Mutating an antibody Fv against a bacterial Smr domain

The target was a bacterial Smr domain-containing protein, and the binder was an antibody Fv with a heavy and a light variable domain.

Target sequence: MRRNEHQSKRIKVQDEIRLRQLTVDEALFRLEQYLHDAFMAGLIQVIVIHGKGTGTLRRAIQKVLAEHPLVKSFRLGEYGEGGAGVTIVQLADK

Starting binder: VH: QVQLQQPGAELVKPGASVKLSCKASGYDFTRSYMNWVKQRPGQGLEWIGNIFPLIGKTNYNEKFKRKATLTVDTSSSTAYMQLSSLTSDDSAVYYCVREGYIFSVDAYWGQGTLVTVSA VL: DIVMTQAAPSVSVTPGESVSISCRSSKSVLLLDEYTMLYWFLQRPGQSPQLLIYRASNRASGVPDRFSGSGSGTAFTLRISRVEAEDVGVYYCLQTGVLPYTFGAGTKLELK

In silico complex, binder last:
């Protein structure tokens, strides 16, 4: 209900973003754009899909999240959420 | 074409306050920190602080916490800095400077506002 | 606070020759343990500062390739080859890796 209260012309922003197989620079650029758009759309929680890999992309993403003004908190996914391949992000209050 | 418009000059008396404006255009005002920088005549640059317009989050240089107050009006894409209890030490050019987070754009500087504090 | 030191307050160079300007930080200026948040600016007389180099080694748009930045850790260098009259001004380094952001005191480039 809450996420569906927007007008018929609402901007569609998904509550997840896929950043797998991107360079760190490209992934962080897209993440910054996405966090702003998600916050503006009123989302409270979003899922960042980065994959496991060597951990390089995951670590870069989480370091950005730790210092981002629009991020309240974050954690790795648990079993059933995508595990270490995803980060669950709580966005700042409006 | 990013533009940061600042008034050219402000003449103010000691003890008064002044509110400096920085009107932004050519980009999304809410996506970038806006920074403020002081330059006394013939001297170097000092960072005063910044503000993230979307949520009003501020960071201040300790030197300026009691001197400067940063605010924004997102509806007009304008950043403000109020300087209080003015003294001759506050006579300087004050720049607004846009800065992206890690990978965003070049730092863009306004042309600066010359504040002159005189009796 | 991180102290940014530009040891030379001025440098003199013959037009057409090369010059290097140094900047040292009192501590690491890495953001996220990866990004060297070191900037170089040129301020010509009567003008606002102009960005030359961001993140230690990346030229800003429109900056000639005779400007280059290098360095890591706490020691950074701006190199200017084939110096021209338009390069005269004061060069500042800035770190934005740690709050508060801090500038070097500047190095004035003069022509001989």
């Amino acid at each position: 209900m809450r996420r569906n209260e927007h007008q018929s012309k609402r901007i569609k922003v998904q509550d997840e973003i896929r950043l797998r197989q991107l360079t760190v620079d490209e992934a962080l650029f897209r993440l910054e754009q996405y966090l702003h758009d998600a916050f503006m759309a009123g989302l409270i929680q979003v899922i960042v899909i980065h994959g496991k890999g060597t951990g390089t992309l995951r670590r870069a993403i989480q370091k950005v999240l730790a210092e981002h003004p629009l991020v309240k908190s974050f954690r790795l996914g648990e079993y059933g959420e995508g595990g270490a391949g995803v980060t669950i992000v709580q966005l700042a209050d409006k | 074409q990013v533009q940061l418009q600042q008034p050219g000059a402000e003449l103010v008396k000691p003890g008064a306050s002044v509110k400096l404006s920085c009107k932004a255009s050519g980009y999304d005002f809410t996506r970038s920190y806006m920074n403020w920088v002081k330059q006394r005549p013939g001297q170097g640059l000092e960072w005063i602080g910044n503000i993230f317009p979307l949520i009003g989050k501020t960071n201040y240089n300790e030197k300026f916490k009691r001197k400067a107050t940063l605010t924004v009006d997102t509806s007009s894409s304008t950043a403000y800095m109020q300087l209080s209890s003015l003294t001759s030490d506050d006579s300087a050019v004050y720049y607004c400077v846009r800065e992206g987070y890690i990978f965003s754009v070049d730092a863009y500087w306004g042309q600066g506002t010359l504040v002159t504090v005189s009796a | 606070d991180i102290v940014m030191t530009q040891a030379a307050p001025s440098v003199s160079v013959t037009p057409g020759e090369s010059v290097s300007i140094s900047c040292r930080s009192s501590k690491s200026v890495l953001l996220l343990d990866e990004y060297t948040m070191l900037y170089w600016f040129l301020q010509r007389p009567g003008q606002s500062p102009q960005l030359l180099i961001y993140r230690a080694s990346n030229r800003a748009s429109g900056v000639p390739d005779r400007f280059s930045g290098s360095g890591s850790g706490t020691a950074f260098t701006l190199r200017i080859s084939r110096v021209e009259a338009e390069d005269v001004g004061v060069y500042y380094c800035l770190q934005t890796g740690v709050l508060p952001y801090t500038f070097g005191a500047g190095t004035k480039l003069e022509l001989k």

The site was mostly helical. It took in target V24, D25, L28, F29, E32, Q33, H36, D37, F39 and M40, then R59, A60, K63 and V64, and finally P69 and L70 in a loop. I have numbered each chain sequentially, without an antibody numbering scheme, and marked binder residues as heavy or light. Every structure and every effect on binding came from computer prediction, not from a laboratory test.

Variant 1. We began with heavy F103→H, in CDR-H3, where the phenylalanine lay against target D25 and L28. The predicted association was disfavored relative to the running best, at this point the starting design. No reliable pose emerged, so we could not read off new contacts. Histidine is more polar than phenylalanine and was probably a poorer partner for the leucine.

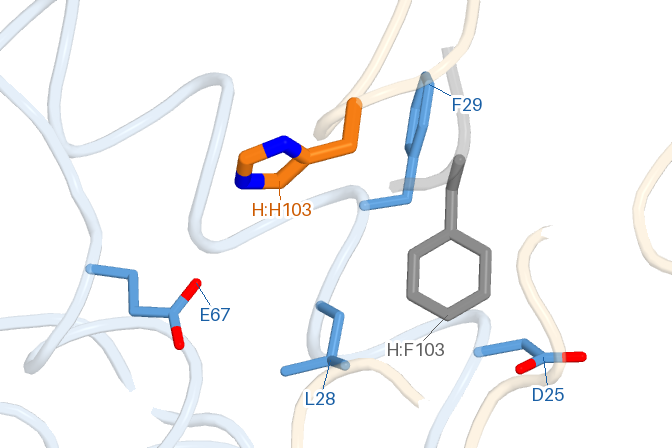
Heavy F103→H is overlaid on the earlier design's pose near target D25, L28, F29 and E67, with the old side chain gray, the new one orange and target residues blue. In every panel, a dashed line is a polar contact in that particular model; the text counts only contacts that most of the models share.

Variant 2. Next came heavy R31→K, in CDR-H1. The arginine hydrogen-bonded to target Q33, rested on H36 and formed a salt bridge with D37. This binder underperformed the running best in predicted binding, and its placement was uncertain. Lysine keeps the charge, but it lacks the flat guanidinium group that may have let arginine serve these neighbors together.

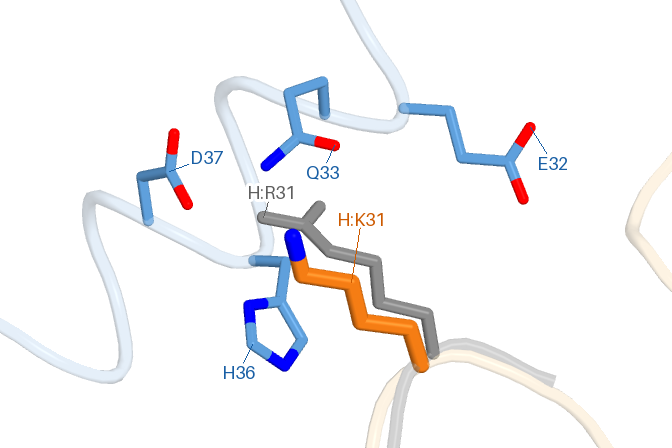
Heavy R31→K is shown with target E32, Q33, H36 and D37.

Variant 3. In heavy D28→T/L54→K, the aspartate had only grazed target H36, while the leucine, in CDR-H2, sat against F39, M40 and L70. Affinity was expected to fall sharply, and the model settled on no clear pose. A charge pushed into that hydrophobic patch was the likelier cause, though the two mutations were not separated.

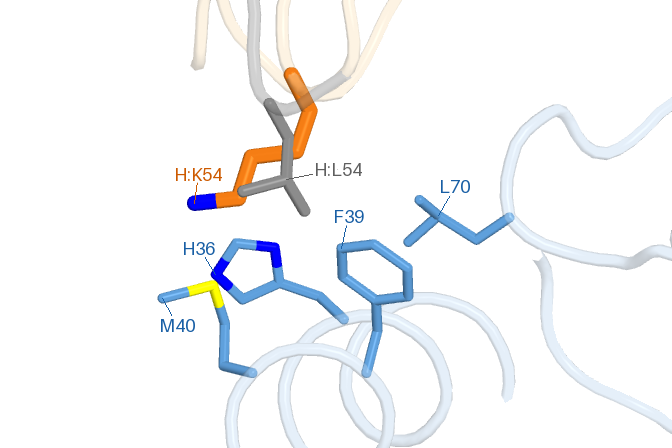
Heavy L54→K is shown with target H36, F39, M40 and L70.

Variant 4. Light G97→V changed a CDR-L3 glycine that had no consistent contact with the target. The model said it strengthened the interface, and this became the running best. The valine made no consistent contact either. Elsewhere, light L32 traded target V64 for A60, heavy R31 lost its hydrogen bond to Q33, and light D33 lost its salt bridge to K63. Those contacts did not explain the gain, although valine may have restricted the loop's flexibility.

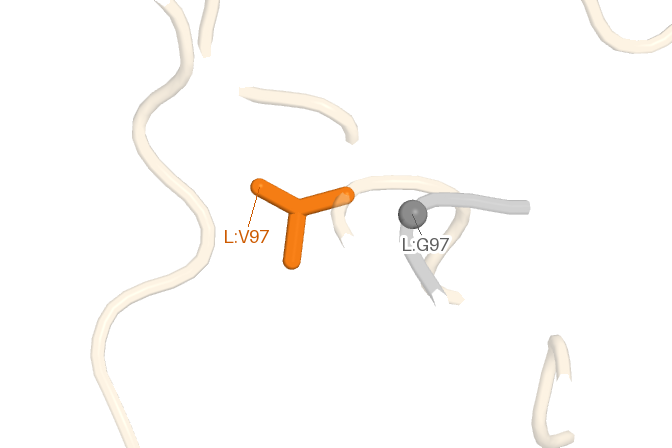
Light G97→V is shown, with no target residue near enough to draw.

Variant 5. We then had heavy T30→I/I55→P/Y101→F. The threonine hydrogen-bonded to target H36, the isoleucine touched F39, P69 and L70, and the tyrosine leaned on E32. The computed association was less favorable than that of the running best, with no dependable pose. Isoleucine could not keep the threonine's hydrogen bond, and proline may have distorted CDR-H2, but no single mutation could be blamed.

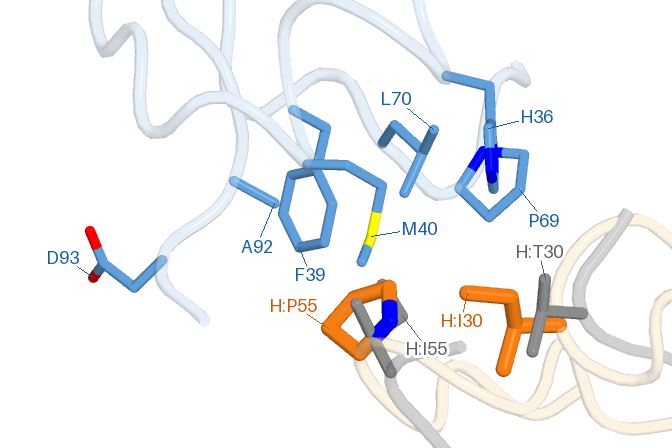
Heavy I55→P and T30→I are shown with target H36, F39, M40, P69, L70, A92 and D93.

Variant 6. Heavy Y101→L/light Y35→Q replaced two tyrosines. The heavy one lay on target E32, and the light one, in CDR-L1, covered V24 and D25 and hydrogen-bonded to D25. In the prediction, this binder fell far short of the running best and could not be placed with confidence. Both aromatic rings were gone, and the loss of either broad surface could have mattered.

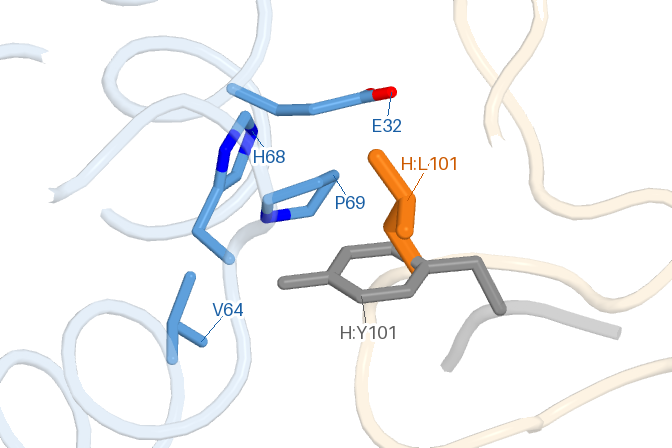
Heavy Y101→L is shown with target E32, V64, H68 and P69.

Variant 7. Heavy Y33→T/F52→Y/K57→L altered residues that all met target P69, with the phenylalanine also reaching L70. Predicted affinity dropped steeply, and the pose was unresolved. Aromatic rings often pack well on proline, so removing one ring and adding a hydroxyl to another may have spoiled the fit. The lysine's replacement could have contributed too.

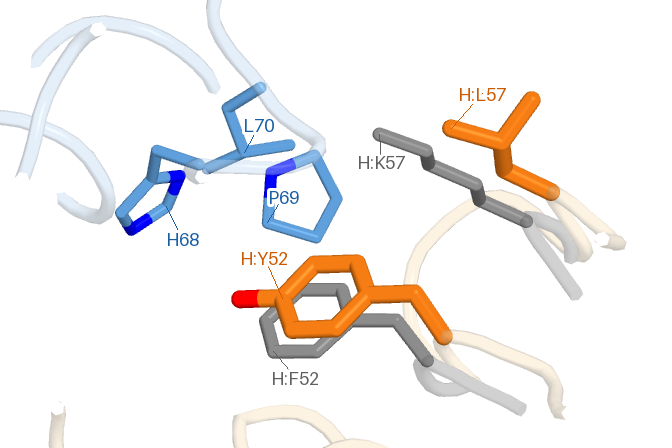
Heavy F52→Y and K57→L are shown with target H68, P69 and L70.

Variant 8. Heavy F103→D returned to the CDR-H3 phenylalanine, which in the running best rested on target L28. The model said it greatly weakened the interface, and gave no trustworthy pose. Aspartate presumably offered the leucine little to pack against while bringing a negative charge near target D25. That would fit a larger penalty than histidine had paid.

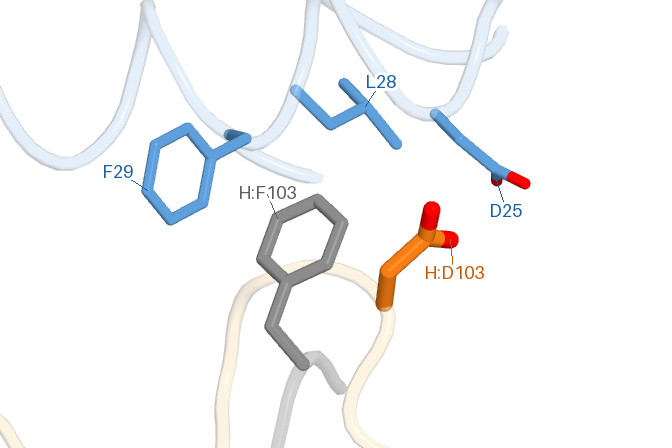
Heavy F103→D is shown with target D25, L28 and F29.

Variant 9. In heavy F52→M/light L32→T, the phenylalanine had covered target P69 and L70, and the leucine had touched A60 and K63. The predicted association was strongly disfavored relative to the running best, and no firm binding geometry appeared. A flexible chain replaced a ring and a short polar residue replaced a leucine, so packing may have loosened at either spot.

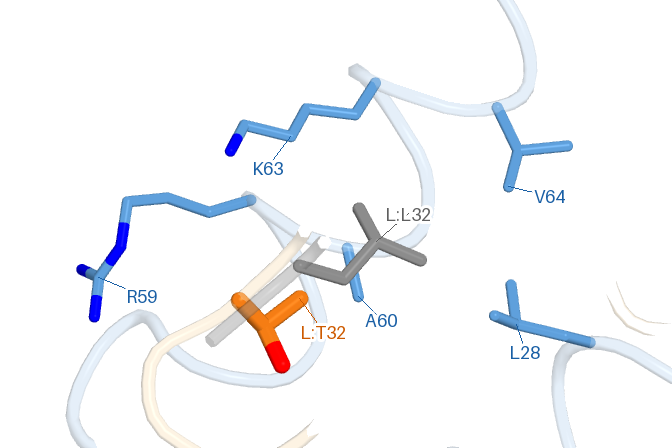
Light L32→T is shown with target L28, R59, A60, K63 and V64.

Variant 10. Heavy Y33→F/I55→V involved the tyrosine on target P69 and the isoleucine on F39, P69 and L70. This binder outperformed the running best in modelled binding, and both mutations were carried forward. The new side chains kept the same partners, and heavy R31 regained a hydrogen bond to Q33. Trimming a hydroxyl and a methyl group may have eased the fit while preserving hydrophobic character, but I could not divide the credit.

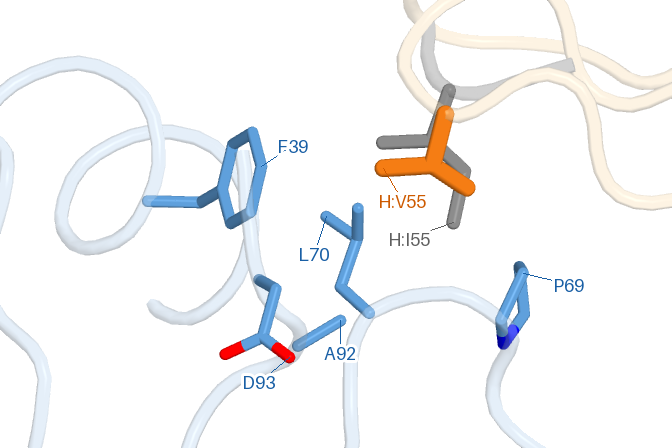
Heavy I55→V is shown with target F39, P69, L70, A92 and D93.

Variant 11. With heavy F103→L/light L31→F, we looked at the phenylalanine on target D25 and L28 and a CDR-L1 leucine on K63. Affinity was expected to increase, and the pair entered the running best. Heavy L103 only brushed D25 and L28, while light F31 stayed on K63. Unlike histidine or aspartate, leucine kept heavy position 103 nonpolar, and the new light-chain ring may have suited the lysine's long side chain. The contacts alone did not account for the gain.

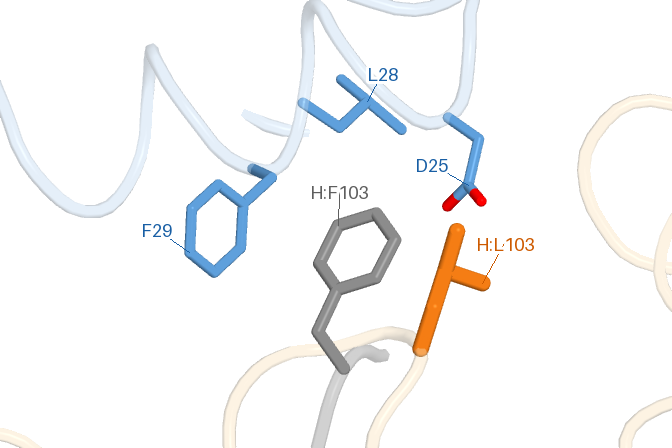
Heavy F103→L is shown with target D25, L28 and F29.

Variant 12. Heavy F52→W/I102→L/L103→R changed the ring on target P69 and L70, an isoleucine just reaching V64, and the leucine skimming D25 and L28. The model said this weakened the interface relative to the running best. Heavy W52 lay on target H68 and P69, leaving L70. Heavy L102 grazed D25 and L28, heavy R103 formed a salt bridge with E67, and heavy Y101 gained hydrogen bonds to the backbone of D25 and F29. The new polar bonds apparently did not make up for the rearranged hydrophobic packing.

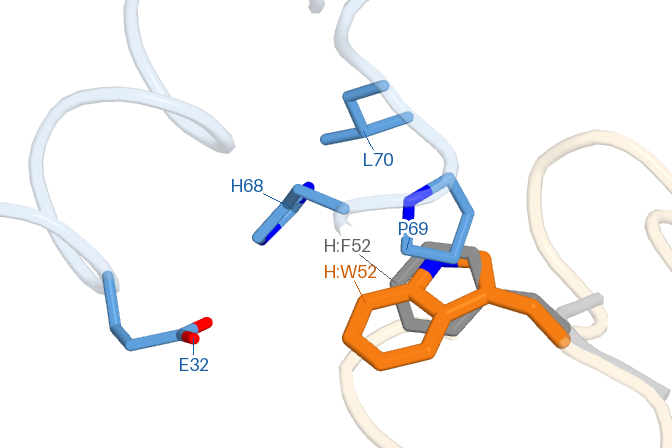
Heavy F52→W is shown with target E32, H68, P69 and L70.

Variant 13. Then came heavy F52→V/light F31→N/light Y35→M. These aromatic residues had rested on target P69 and L70, on K63, and on V24, respectively. The computed association was much less favorable than that of the running best, and the pose was in doubt. Losing all those rings probably stripped packing surface from several parts of the site, though their separate effects remained unknown.

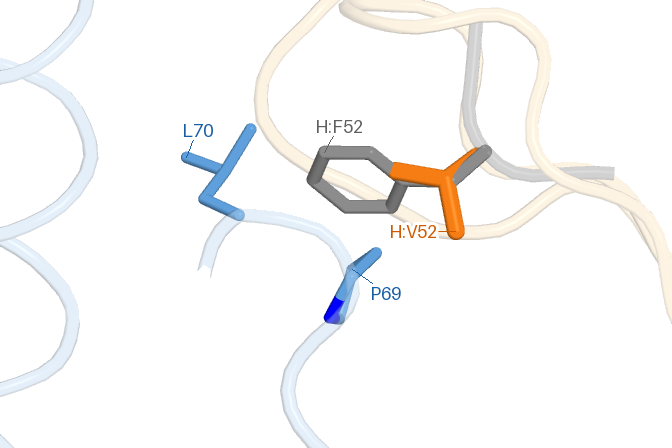
Heavy F52→V is overlaid on the earlier design's pose beside target P69 and L70.

Variant 14. In heavy L54→P/light F31→Y/light Y35→D, the leucine had sat on target F39, M40 and L70, the phenylalanine on K63, and the tyrosine on V24. This binder trailed the running best by a wide margin in predicted binding, with no convincing pose. Proline may have bent CDR-H2 away from its hydrophobic patch, and aspartate may have been repelled by target D25. The added hydroxyl at light position 31 could not be judged separately.

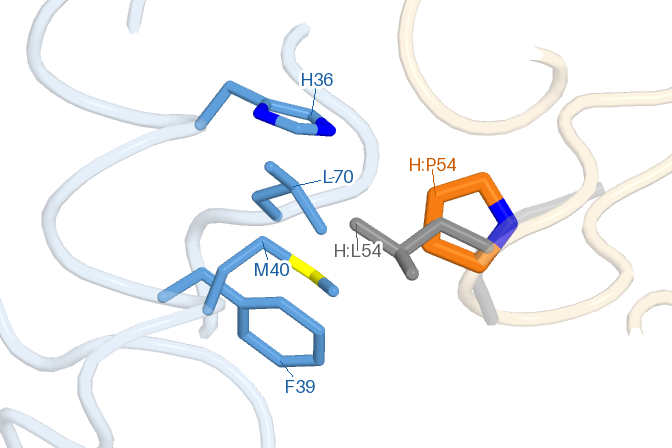
Heavy L54→P is shown with target H36, F39, M40 and L70.

Variant 15. Heavy S32→Y/heavy Y101→F/light Y101→H included just one residue in steady contact, heavy Y101, which lay on target F29 and E32. Predicted affinity rose, making this the running best. Heavy F101 kept those partners and added Q33, while heavy Y32 and light H101 made no lasting contact. The phenylalanine may have nestled better against the helix, but it had also appeared in variant 5, which lost ground, so its own contribution stayed uncertain.

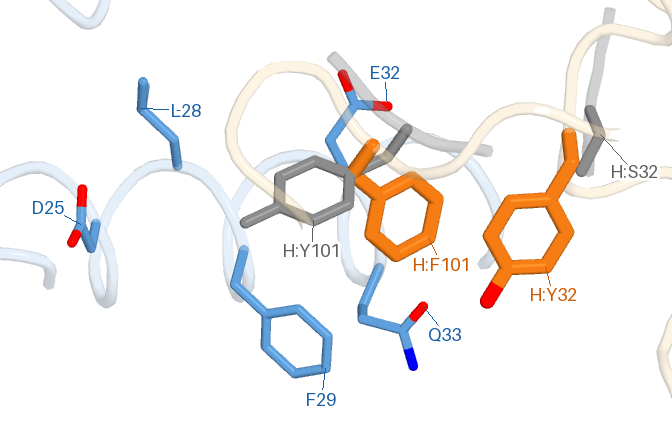
Heavy Y101→F and S32→Y are shown with target D25, L28, F29, E32 and Q33.

That last variant was the best overall. It carried heavy S32→Y/Y33→F/I55→V/Y101→F/F103→L and light L31→F/G97→V/Y101→H. It was predicted to bind far better than the starting design, with a confidently modelled interface.

Final binder: VH: QVQLQQPGAELVKPGASVKLSCKASGYDFTRYFMNWVKQRPGQGLEWIGNIFPLVGKTNYNEKFKRKATLTVDTSSSTAYMQLSSLTSDDSAVYYCVREGFILSVDAYWGQGTLVTVSA VL: DIVMTQAAPSVSVTPGESVSISCRSSKSVLFLDEYTMLYWFLQRPGQSPQLLIYRASNRASGVPDRFSGSGSGTAFTLRISRVEAEDVGVYYCLQTVVLPHTFGAGTKLELK

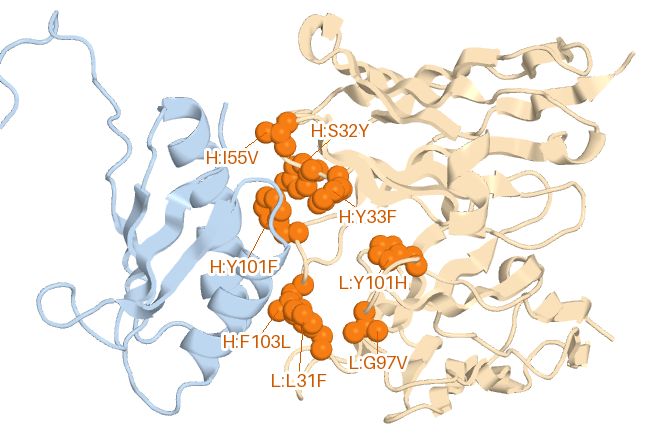
The whole final complex is shown with the target pale blue, the binder pale orange and the side chains that differ from the start as orange spheres.

So what did this target want? The predictions favored hydrophobic cover over target F39, M40, P69 and L70, supplied by aromatic heavy F33 and F52 and aliphatic heavy L54 and V55, with heavy K57 also against P69. Beside that patch, they favored arginine at heavy 31, pairing with target D37 and the backbone of Q33, while heavy T30 hydrogen-bonded to H36. In CDR-H3, the favored design put a ring at heavy 101 against target F29, E32 and Q33, and a nonpolar side chain at heavy 103 against D25 and L28. Light F31 and L32 supplied hydrophobic surface around target A60 and K63, and light Y35 offered a ring for V24 and a hydrogen bond for D25.

The clearest things to avoid, by these predictions, were lysine at heavy 31 and histidine or aspartate at heavy 103. Every variant that replaced heavy F52, heavy L54 or light Y35, or put proline in CDR-H2, also fared worse, though always alongside other mutations. On the whole, the predictions favored modest changes that preserved nonpolar packing, and extra polar bonds were no guarantee of a gain.